User: The target is an ABC transporter ATP-binding protein.

Target sequence: MIQTKLKIKKINISKNIILLVFKNQLEITSTFLRFQEHYESPKFRNKIFTLDEYKLWYTSIKGKFSYYTDWNGFNIPSHILTPFYNKQFKDLTSAENQILELLKNKKEEFYIIGIHKNSRNLKQVLKHETAHGLFYTNKEYKDKIQDKLKQYKLDKLKKSLLNSGGYHSEVIEDETHAYSLDYQVGYLTKIPIFLHFKLKRIYNKYIKQNKININQIIKEIK

Starting minibinder: MFKSENELDEALNKVEEEDDDDDDDDDDDNDEEDFAQFFRVVAKLIRLIILLMKSGGSPENREKIKAIMEYIEDLLKQLEEVLGQ

Predicted starting complex, target first:
Amino acid sequence: MIQTKLKIKKINISKNIILLVFKNQLEITSTFLRFQEHYESPKFRNKIFTLDEYKLWYTSIKGKFSYYTDWNGFNIPSHILTPFYNKQFKDLTSAENQILELLKNKKEEFYIIGIHKNSRNLKQVLKHETAHGLFYTNKEYKDKIQDKLKQYKLDKLKKSLLNSGGYHSEVIEDETHAYSLDYQVGYLTKIPIFLHFKLKRIYNKYIKQNKININQIIKEIK
Amino acid sequence: MFKSENELDEALNKVEEEDDDDDDDDDDDNDEEDFAQFFRVVAKLIRLIILLMKSGGSPENREKIKAIMEYIEDLLKQLEEVLGQ
Repeated sequence: MIQTKLKIKKINISKNIILLVFKNQLEITSTFLRFQEHYESPKFRNKIFTLDEYKLWYTSIKGKFSYYTDWNGFNIPSHILTPFYNKQFKDLTSAENQILELLKNKKEEFYIIGIHKNSRNLKQVLKHETAHGLFYTNKEYKDKIQDKLKQYKLDKLKKSLLNSGGYHSEVIEDETHAYSLDYQVGYLTKIPIFLHFKLKRIYNKYIKQNKININQIIKEIK
Repeated sequence: MFKSENELDEALNKVEEEDDDDDDDDDDDNDEEDFAQFFRVVAKLIRLIILLMKSGGSPENREKIKAIMEYIEDLLKQLEEVLGQ
């Protein structure tokens, strides 16, 4: 088999958050699948699994294997890669091995986010994934977000996220906050608009405090 | 992980895009600014409806307009709840 080298741009967007930029949706979804789903799959979180096992399960809940068109952005803490480095996952793809090689010399814990150049709204995806990075790496941000979320009734949004098949219950709070920062047609009436404004103010404060410049990063990608 | 967006999602997010960079953000709870933002969002949603009407009467545009109108109605109900307290 001829191995194709991925042309991934790696950007350090803050001290503890690394952005990987892929060419297109197929490339990022096929590369990130096992990394991401080891972290947040409702079925496979913290488990060792094969691509075929995941495909069967995903097909059973979606009716078809649509993963490569369902998702545009990705986010994991770096420790998720440890079982891949330790060869607990068998039959690693060429793409998976290339990511592991790209990141092998990082000693400290960091957060990894992924996007691709062909996203319909690249800025929205980057903002969303960066919010996960802040939530995981910045305790003050997380505490302020959690305080606001407690003040609102979010059961409908949380249930919709759980029913999507993409999220384990342990990541629902984080996803709830991240989706509340933007607009998606399926969630519009499930997000209190005043919560959206308050979360955006917190997000904007911590983006500046962490020296993250979303507009500059978008410019670098293009 | 971020779910794939559709064409209307893209349009909605562009409505608010240019409000991100402006003010001093020392105050996490700023009700007066929240009300100002509320009316700016509604105004921009109305402008989006107008643009879709000018683009012609395609079935796709009519569905987008209906979705935006339903959202504006929900937003006004949320405002009524806040003002009724």

Model: All structures and binding effects discussed here are computed rather than measured.

User: The first step puts arginine in place of the binder's Lys3, serine in place of Glu10 and proline in place of Asp74. What happens?

Model: Affinity is expected to fall sharply, so the starting design remains the template. Arg3, in the N-terminal loop, loses a backbone hydrogen bond to target Gln184 and approaches the similarly charged target Lys62. Ser10 in the first helix and Pro74 in the third only graze target Arg120 and Thr189, respectively. Charge repulsion or a proline-distorted helix could be responsible.

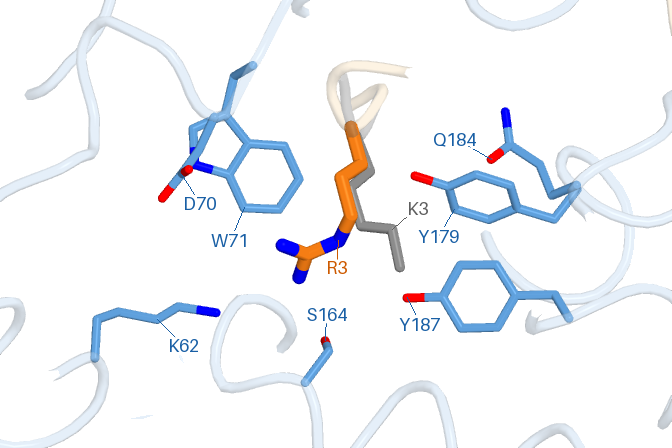
Arginine in place of Lys3 near target Lys62, Trp71 and Gln184, with the old side chain gray, the new one orange and target residues blue. The close-ups each come from a single predicted structure, whose polar contacts are dashed; some don't hold up in repeat predictions, and the text doesn't count them.

User: What about isoleucine in place of both Met1 and Asn13?

Model: This is expected to reduce affinity, and the template stays. Ile1 keeps the target's aromatic Trp71, Phe74 and Tyr167 but loses Gly166 and a backbone hydrogen bond to His128. In the first helix, Ile13 cannot make asparagine's hydrogen bonds to target Gln124 and Tyr183. Either substitution could account for the decline.

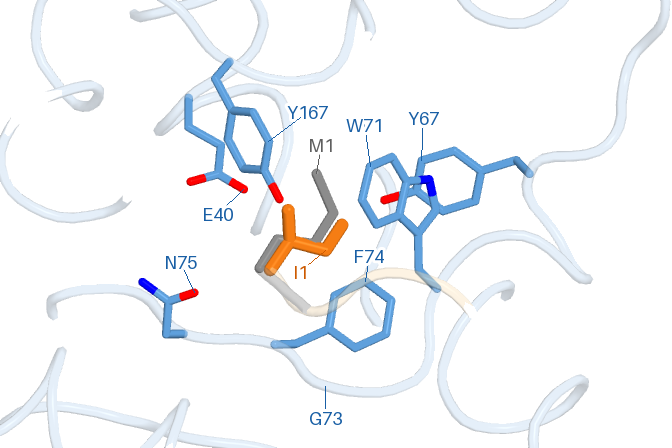
Isoleucine in place of Met1, with target Trp71, Phe74 and Tyr167.

User: Methionine in place of Glu16, valine in place of Gln37 and alanine in place of Leu79?

Model: Predicted affinity hardly moves, so none is kept. Met16, in the first helix, still touches target Tyr183 but gives up hydrogen bonds to Tyr183 and His196 and a salt bridge to Lys200, suggesting these are dispensable. Val37, in the second helix, still meets target Phe197, and Leu79 in the third was only marginally involved.

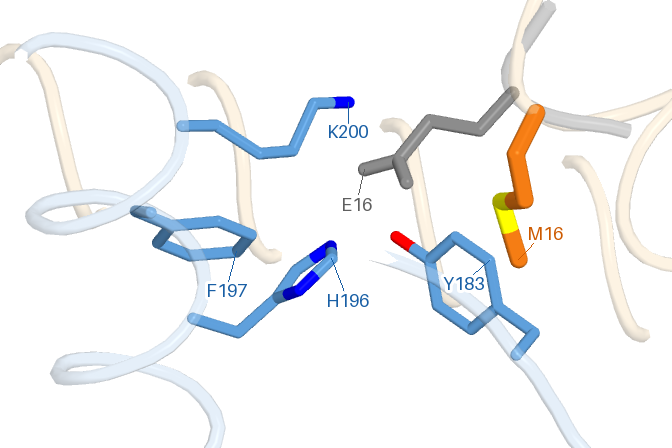
Methionine in place of Glu16, with target Tyr183, His196 and Lys200.

User: Threonine in place of Glu5 and tryptophan in place of Asp28?

Model: No real change in affinity is expected, and the template stands. Thr5 hydrogen-bonds to target Asn121 but leaves Asn72 and Arg120. Trp28, in the binder's acidic loop, spreads across target Lys144, Arg201, Ile202, Lys205 and Tyr206, yet the added contact brings no evident net gain.

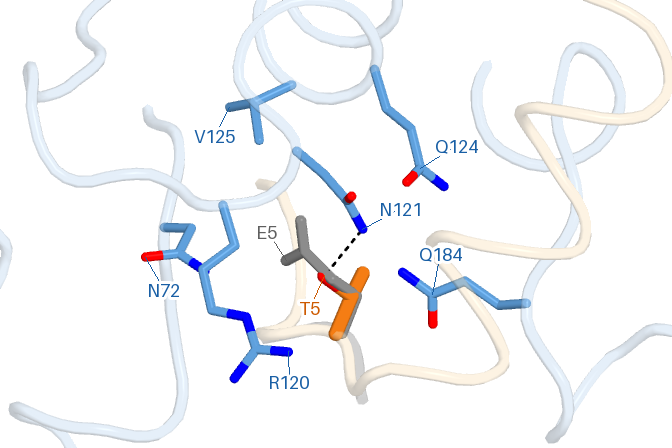
Threonine in place of Glu5, with target Asn72, Arg120 and Asn121.

User: Leucine in place of Glu16, serine in place of Glu33 and isoleucine in place of Val41?

Model: These are expected to reduce affinity greatly and are dropped. Leu16 loses the same bonds that Met16 did, so that loss is an unlikely explanation. In the second helix, Ser33 gives up only a faint contact with target Arg201, while Ile41 shifts from target Phe197 to Ile193 and Phe194. The extra bulk may disturb this hydrophobic patch, though no variant isolates it.

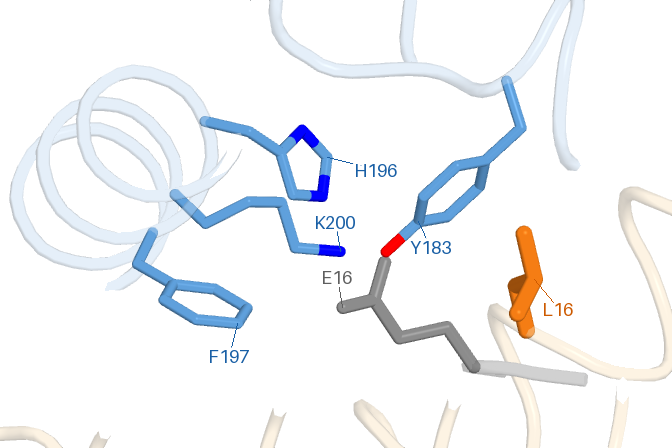
Leucine in place of Glu16, with target Tyr183, His196 and Lys200.

User: Tyrosine in place of Phe2, serine in place of Asn13 and glutamine in place of Glu16?

Model: Affinity is expected to hold steady, and the template is unchanged. Tyr2, in the N-terminal loop, preserves the backbone hydrogen bonds to target Asn72 and Gly73 and adds a hydrogen bond to Asp182. Ser13 bonds to target Asn121 and Gln16 to target Gln124, so new polar partners may offset the old.

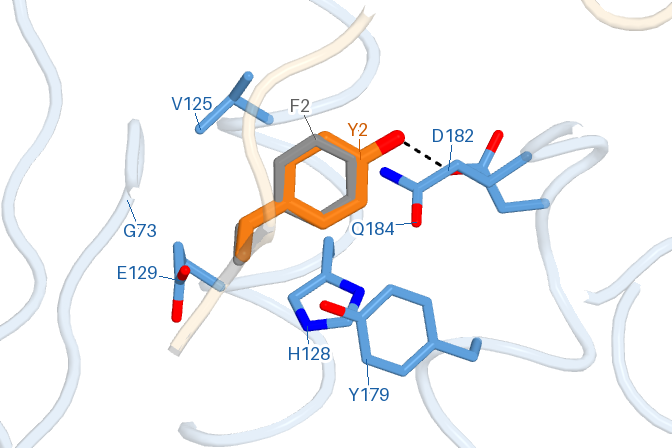
Tyrosine in place of Phe2, with target Gly73, His128 and Asp182.

User: Leucine in place of Gln78 and glutamate in place of Leu79?

Model: The pair is expected to reduce affinity, so it is set aside. In the third helix, Leu78 touches target Phe194 but cannot make glutamine's hydrogen bond to the backbone of target Ile193. Glu79 finds no lasting partner. The missing bond may matter, as may a new charge near a hydrophobic surface.

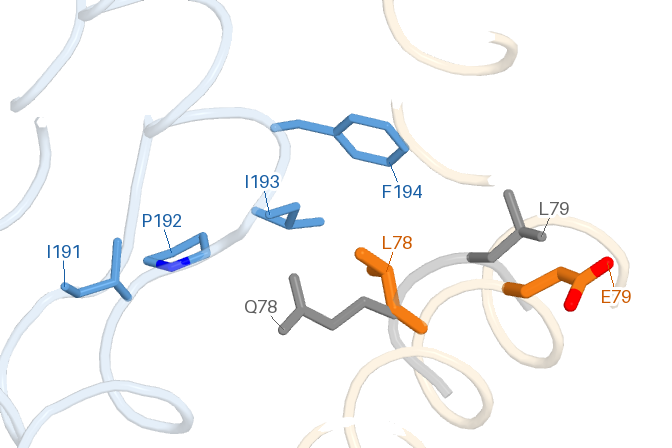
Leucine in place of Gln78 and glutamate in place of Leu79, with target Ile193 and Phe194.

User: Isoleucine in place of Phe2 and glutamate in place of Asp31?

Model: Expected affinity is about the same, and the template stays. Ile2 retains the backbone bonds and lies against target Val125, His128 and Tyr179, so a ring appears optional. Position 31, in the second helix, loses only a glancing contact with target Lys198.

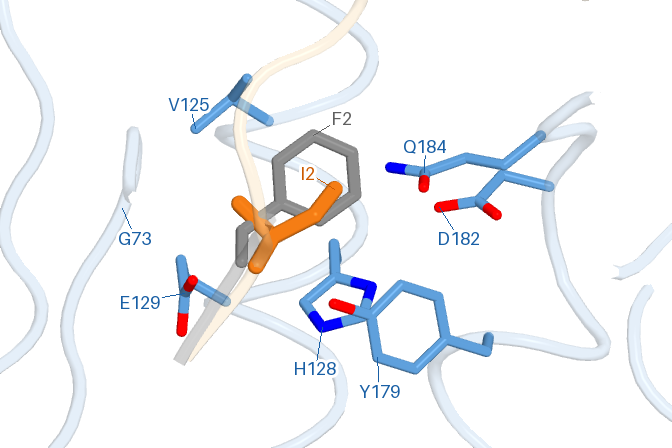
Isoleucine in place of Phe2, with target Val125, His128 and Tyr179.

User: Asparagine in place of Phe2 and aspartate in place of Asn30?

Model: These leave predicted affinity level and are not kept. Asn2 loses target Gln124, Val125 and Tyr179 but hydrogen-bonds to Gln184, and its backbone bonds persist, which may explain the tolerance. Position 30, in the acidic loop, skims target Arg201 either way.

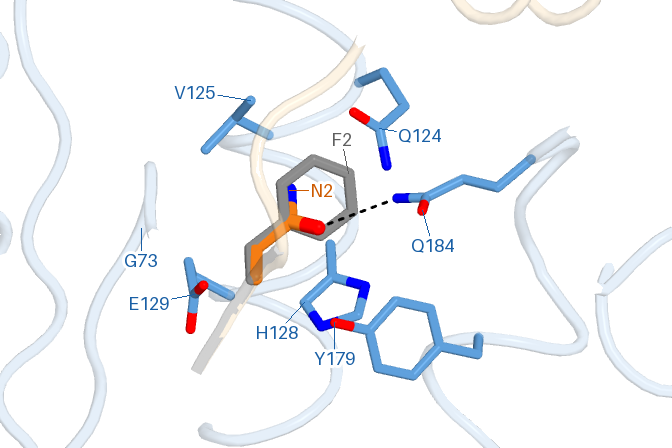
Asparagine in place of Phe2, with target Gly73, His128 and Gln184.

User: Arginine in place of Met1 and asparagine in place of Asp26?

Model: This step is expected to enhance affinity and becomes the template. Like methionine, Arg1 lies against target Trp71, Phe74 and Tyr167, but its charged tip adds salt bridges to Glu37 and Glu40 and hydrogen bonds to the backbone of Gly165 and Gly166. Asn26, in the acidic loop, merely brushes target Arg201. Arginine is the likelier contributor, though the two arrive together.

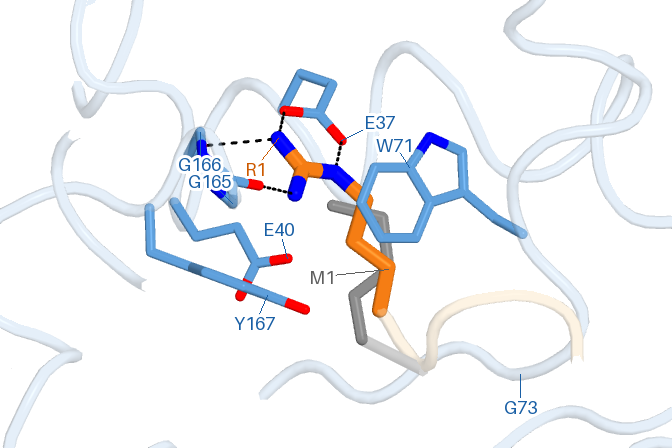
Arginine in place of Met1, with target Glu37, Glu40, Trp71 and Tyr167.

User: Serine in place of Phe2, proline in place of Lys3 and glutamine in place of Tyr71?

Model: Lower affinity is expected, so the Arg1 template remains. Ser2 hydrogen-bonds to target Glu129 but loses Val125 and Tyr179. Pro3, lacking an amide hydrogen, drops the backbone bonds to target Tyr179 and Gln184. In the third helix, Gln71 leaves target Tyr183 and Leu188 for Val185. Since Asn2 was tolerated, losing the binder's Tyr71 ring is a plausible but unproven cause.

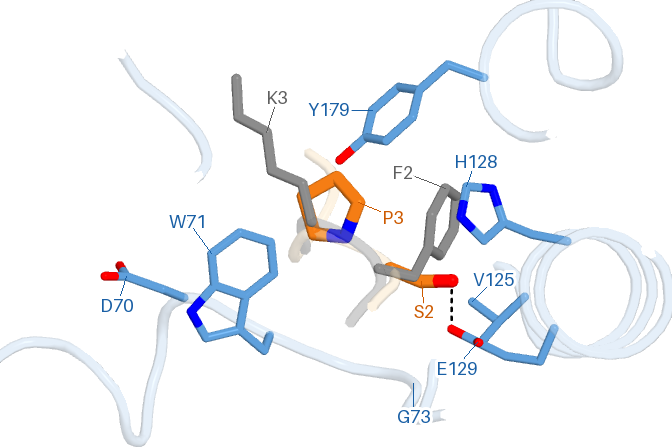
Serine in place of Phe2 and proline in place of Lys3, with target Trp71, Glu129 and Tyr179.

User: Valine in place of Ser4 and alanine in place of Gln37?

Model: Neither a gain nor a loss in affinity is expected, and the template holds. In the N-terminal loop, Val4 trades serine's side-chain hydrogen bonds for contact with target Trp71 and Asn72, keeping its backbone bond to Asp70. Even the small Ala37 reaches target Phe197.

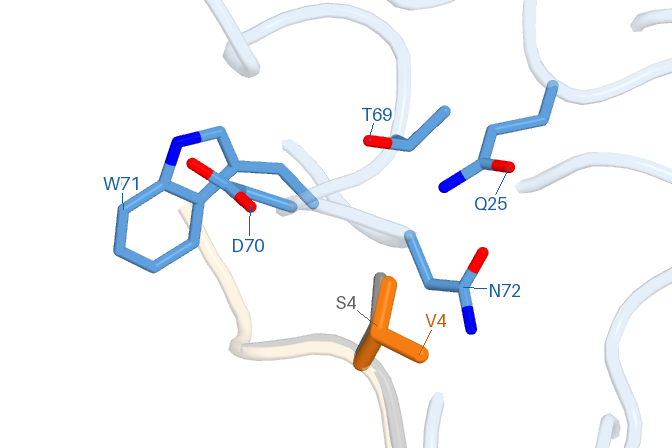
Valine in place of Ser4, with target Gln25, Asp70, Trp71 and Asn72.

User: Alanine in place of Asp20 and tryptophan in place of Asp22?

Model: Predicted affinity is little changed, so neither is adopted. In the acidic loop, Ala20 loses a salt bridge to target Lys200 and Trp22 only grazes target Arg201. The binder's Glu18 gains a salt bridge to target Lys127, so neighboring acids may compensate.

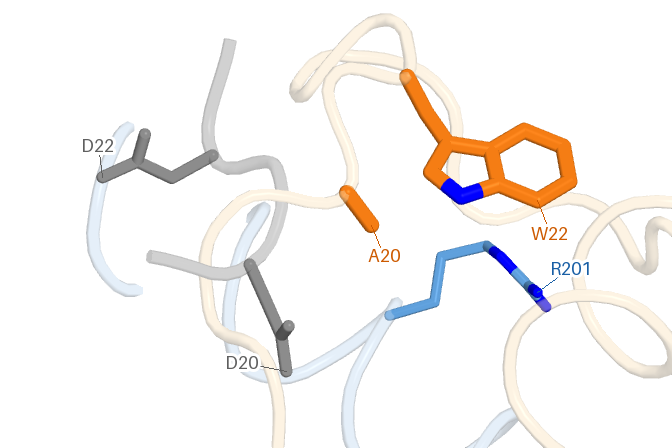
Tryptophan in place of Asp22 and alanine in place of Asp20, with target Arg201 and the old binder laid onto the new pose.

User: Proline in place of both Lys3 and Glu5, and isoleucine in place of Glu16?

Model: Together they are expected to enhance affinity, and all enter the template. Pro3 rests against target Trp71, Tyr179 and Gln184, Pro5 against Asn121, and Ile16 against Tyr183. Each gives up hydrogen bonding, so the contacts do not readily explain the gain. The prolines may stiffen the loop in its bound shape, although Pro3 also appeared in an unfavorable combination.

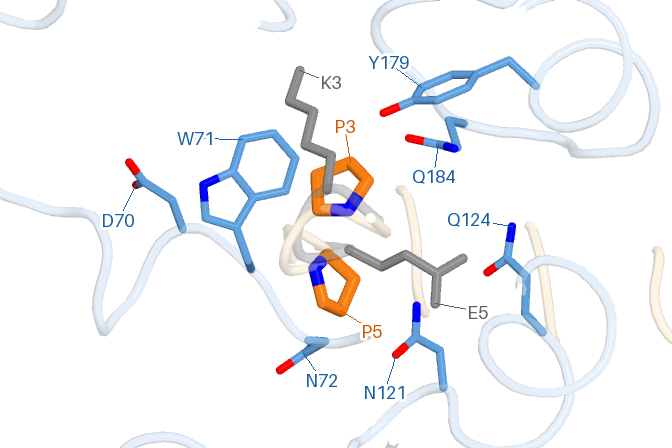
Prolines in place of Lys3 and Glu5, with target Trp71, Asn121, Tyr179 and Gln184.

User: Tyrosine in place of both Phe2 and Ile16, and valine in place of Gln37?

Model: The expected effect is reduced affinity, leaving the template as it is. Tyr2 again bonds to target Asp182, and Val37 keeps target Phe197. Tyr16 extends to target Ile193 and His196, while the binder's Leu12 loses target Tyr183. Tyr2 and Val37 were tolerated earlier, so crowding by Tyr16 is a reasonable suspect.

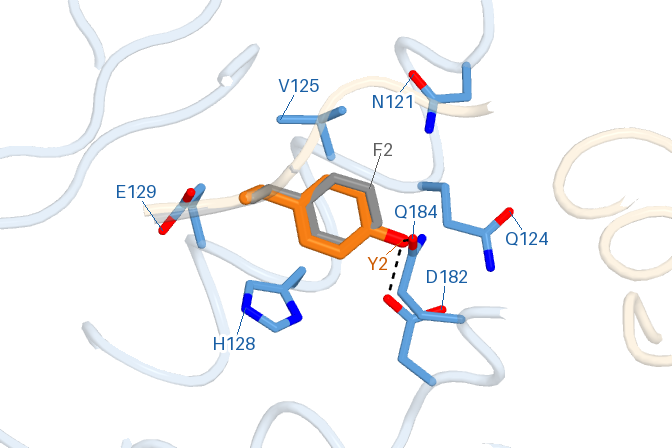
Tyrosine in place of Phe2, with target Val125, His128 and Asp182.

User: Alanine in place of Gln37 and aspartate in place of Glu70?

Model: Affinity is expected to stay similar, and neither is kept. Ala37 maintains contact with target Phe197, and position 70, in the third helix, has no consistent target partner with either acid.

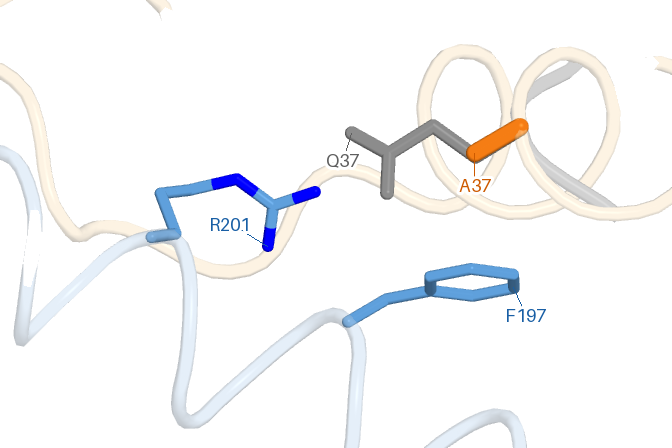
Alanine in place of Gln37, with target Phe197 and Arg201.

User: Which design is best overall, and what does this target want?

Model: The best predicted binder carries Arg1, Pro3, Pro5, Ile16 and Asn26: RFPSPNELDEALNKVIEEDDDDDDDNDDDNDEEDFAQFFRVVAKLIRLIILLMKSGGSPENREKIKAIMEYIEDLLKQLEEVLGQ

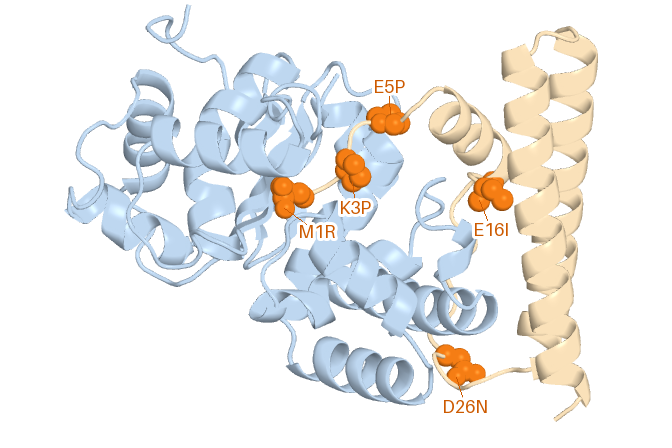
The final complex, with the target pale blue, the binder pale orange and side chains that differ from the start as orange spheres.

The predictions favor a long, positive side chain at binder position 1, passing the target's aromatic residues to reach its Glu37 and Glu40. Binder positions 2 and 4 make backbone bonds and accept varied side chains, while prolines at 3 and 5 do well alongside Ile16.

They also favor keeping the binder's Leu12 and Tyr71 against target Tyr183 and Leu188, its Phe35, Phe38, Val41 and Leu75 on the patch formed by target Ile193, Phe194 and Phe197, and its Gln78 as a hydrogen-bond donor. The acidic loop complements the target's lysines, though individual acids appear replaceable.

Binder substitutions to treat warily, each seen only in combination, include isoleucine at 1, 13 or 41, arginine at 3, tyrosine at 16, glutamine at 71, proline at 74, leucine at 78 and glutamate at 79.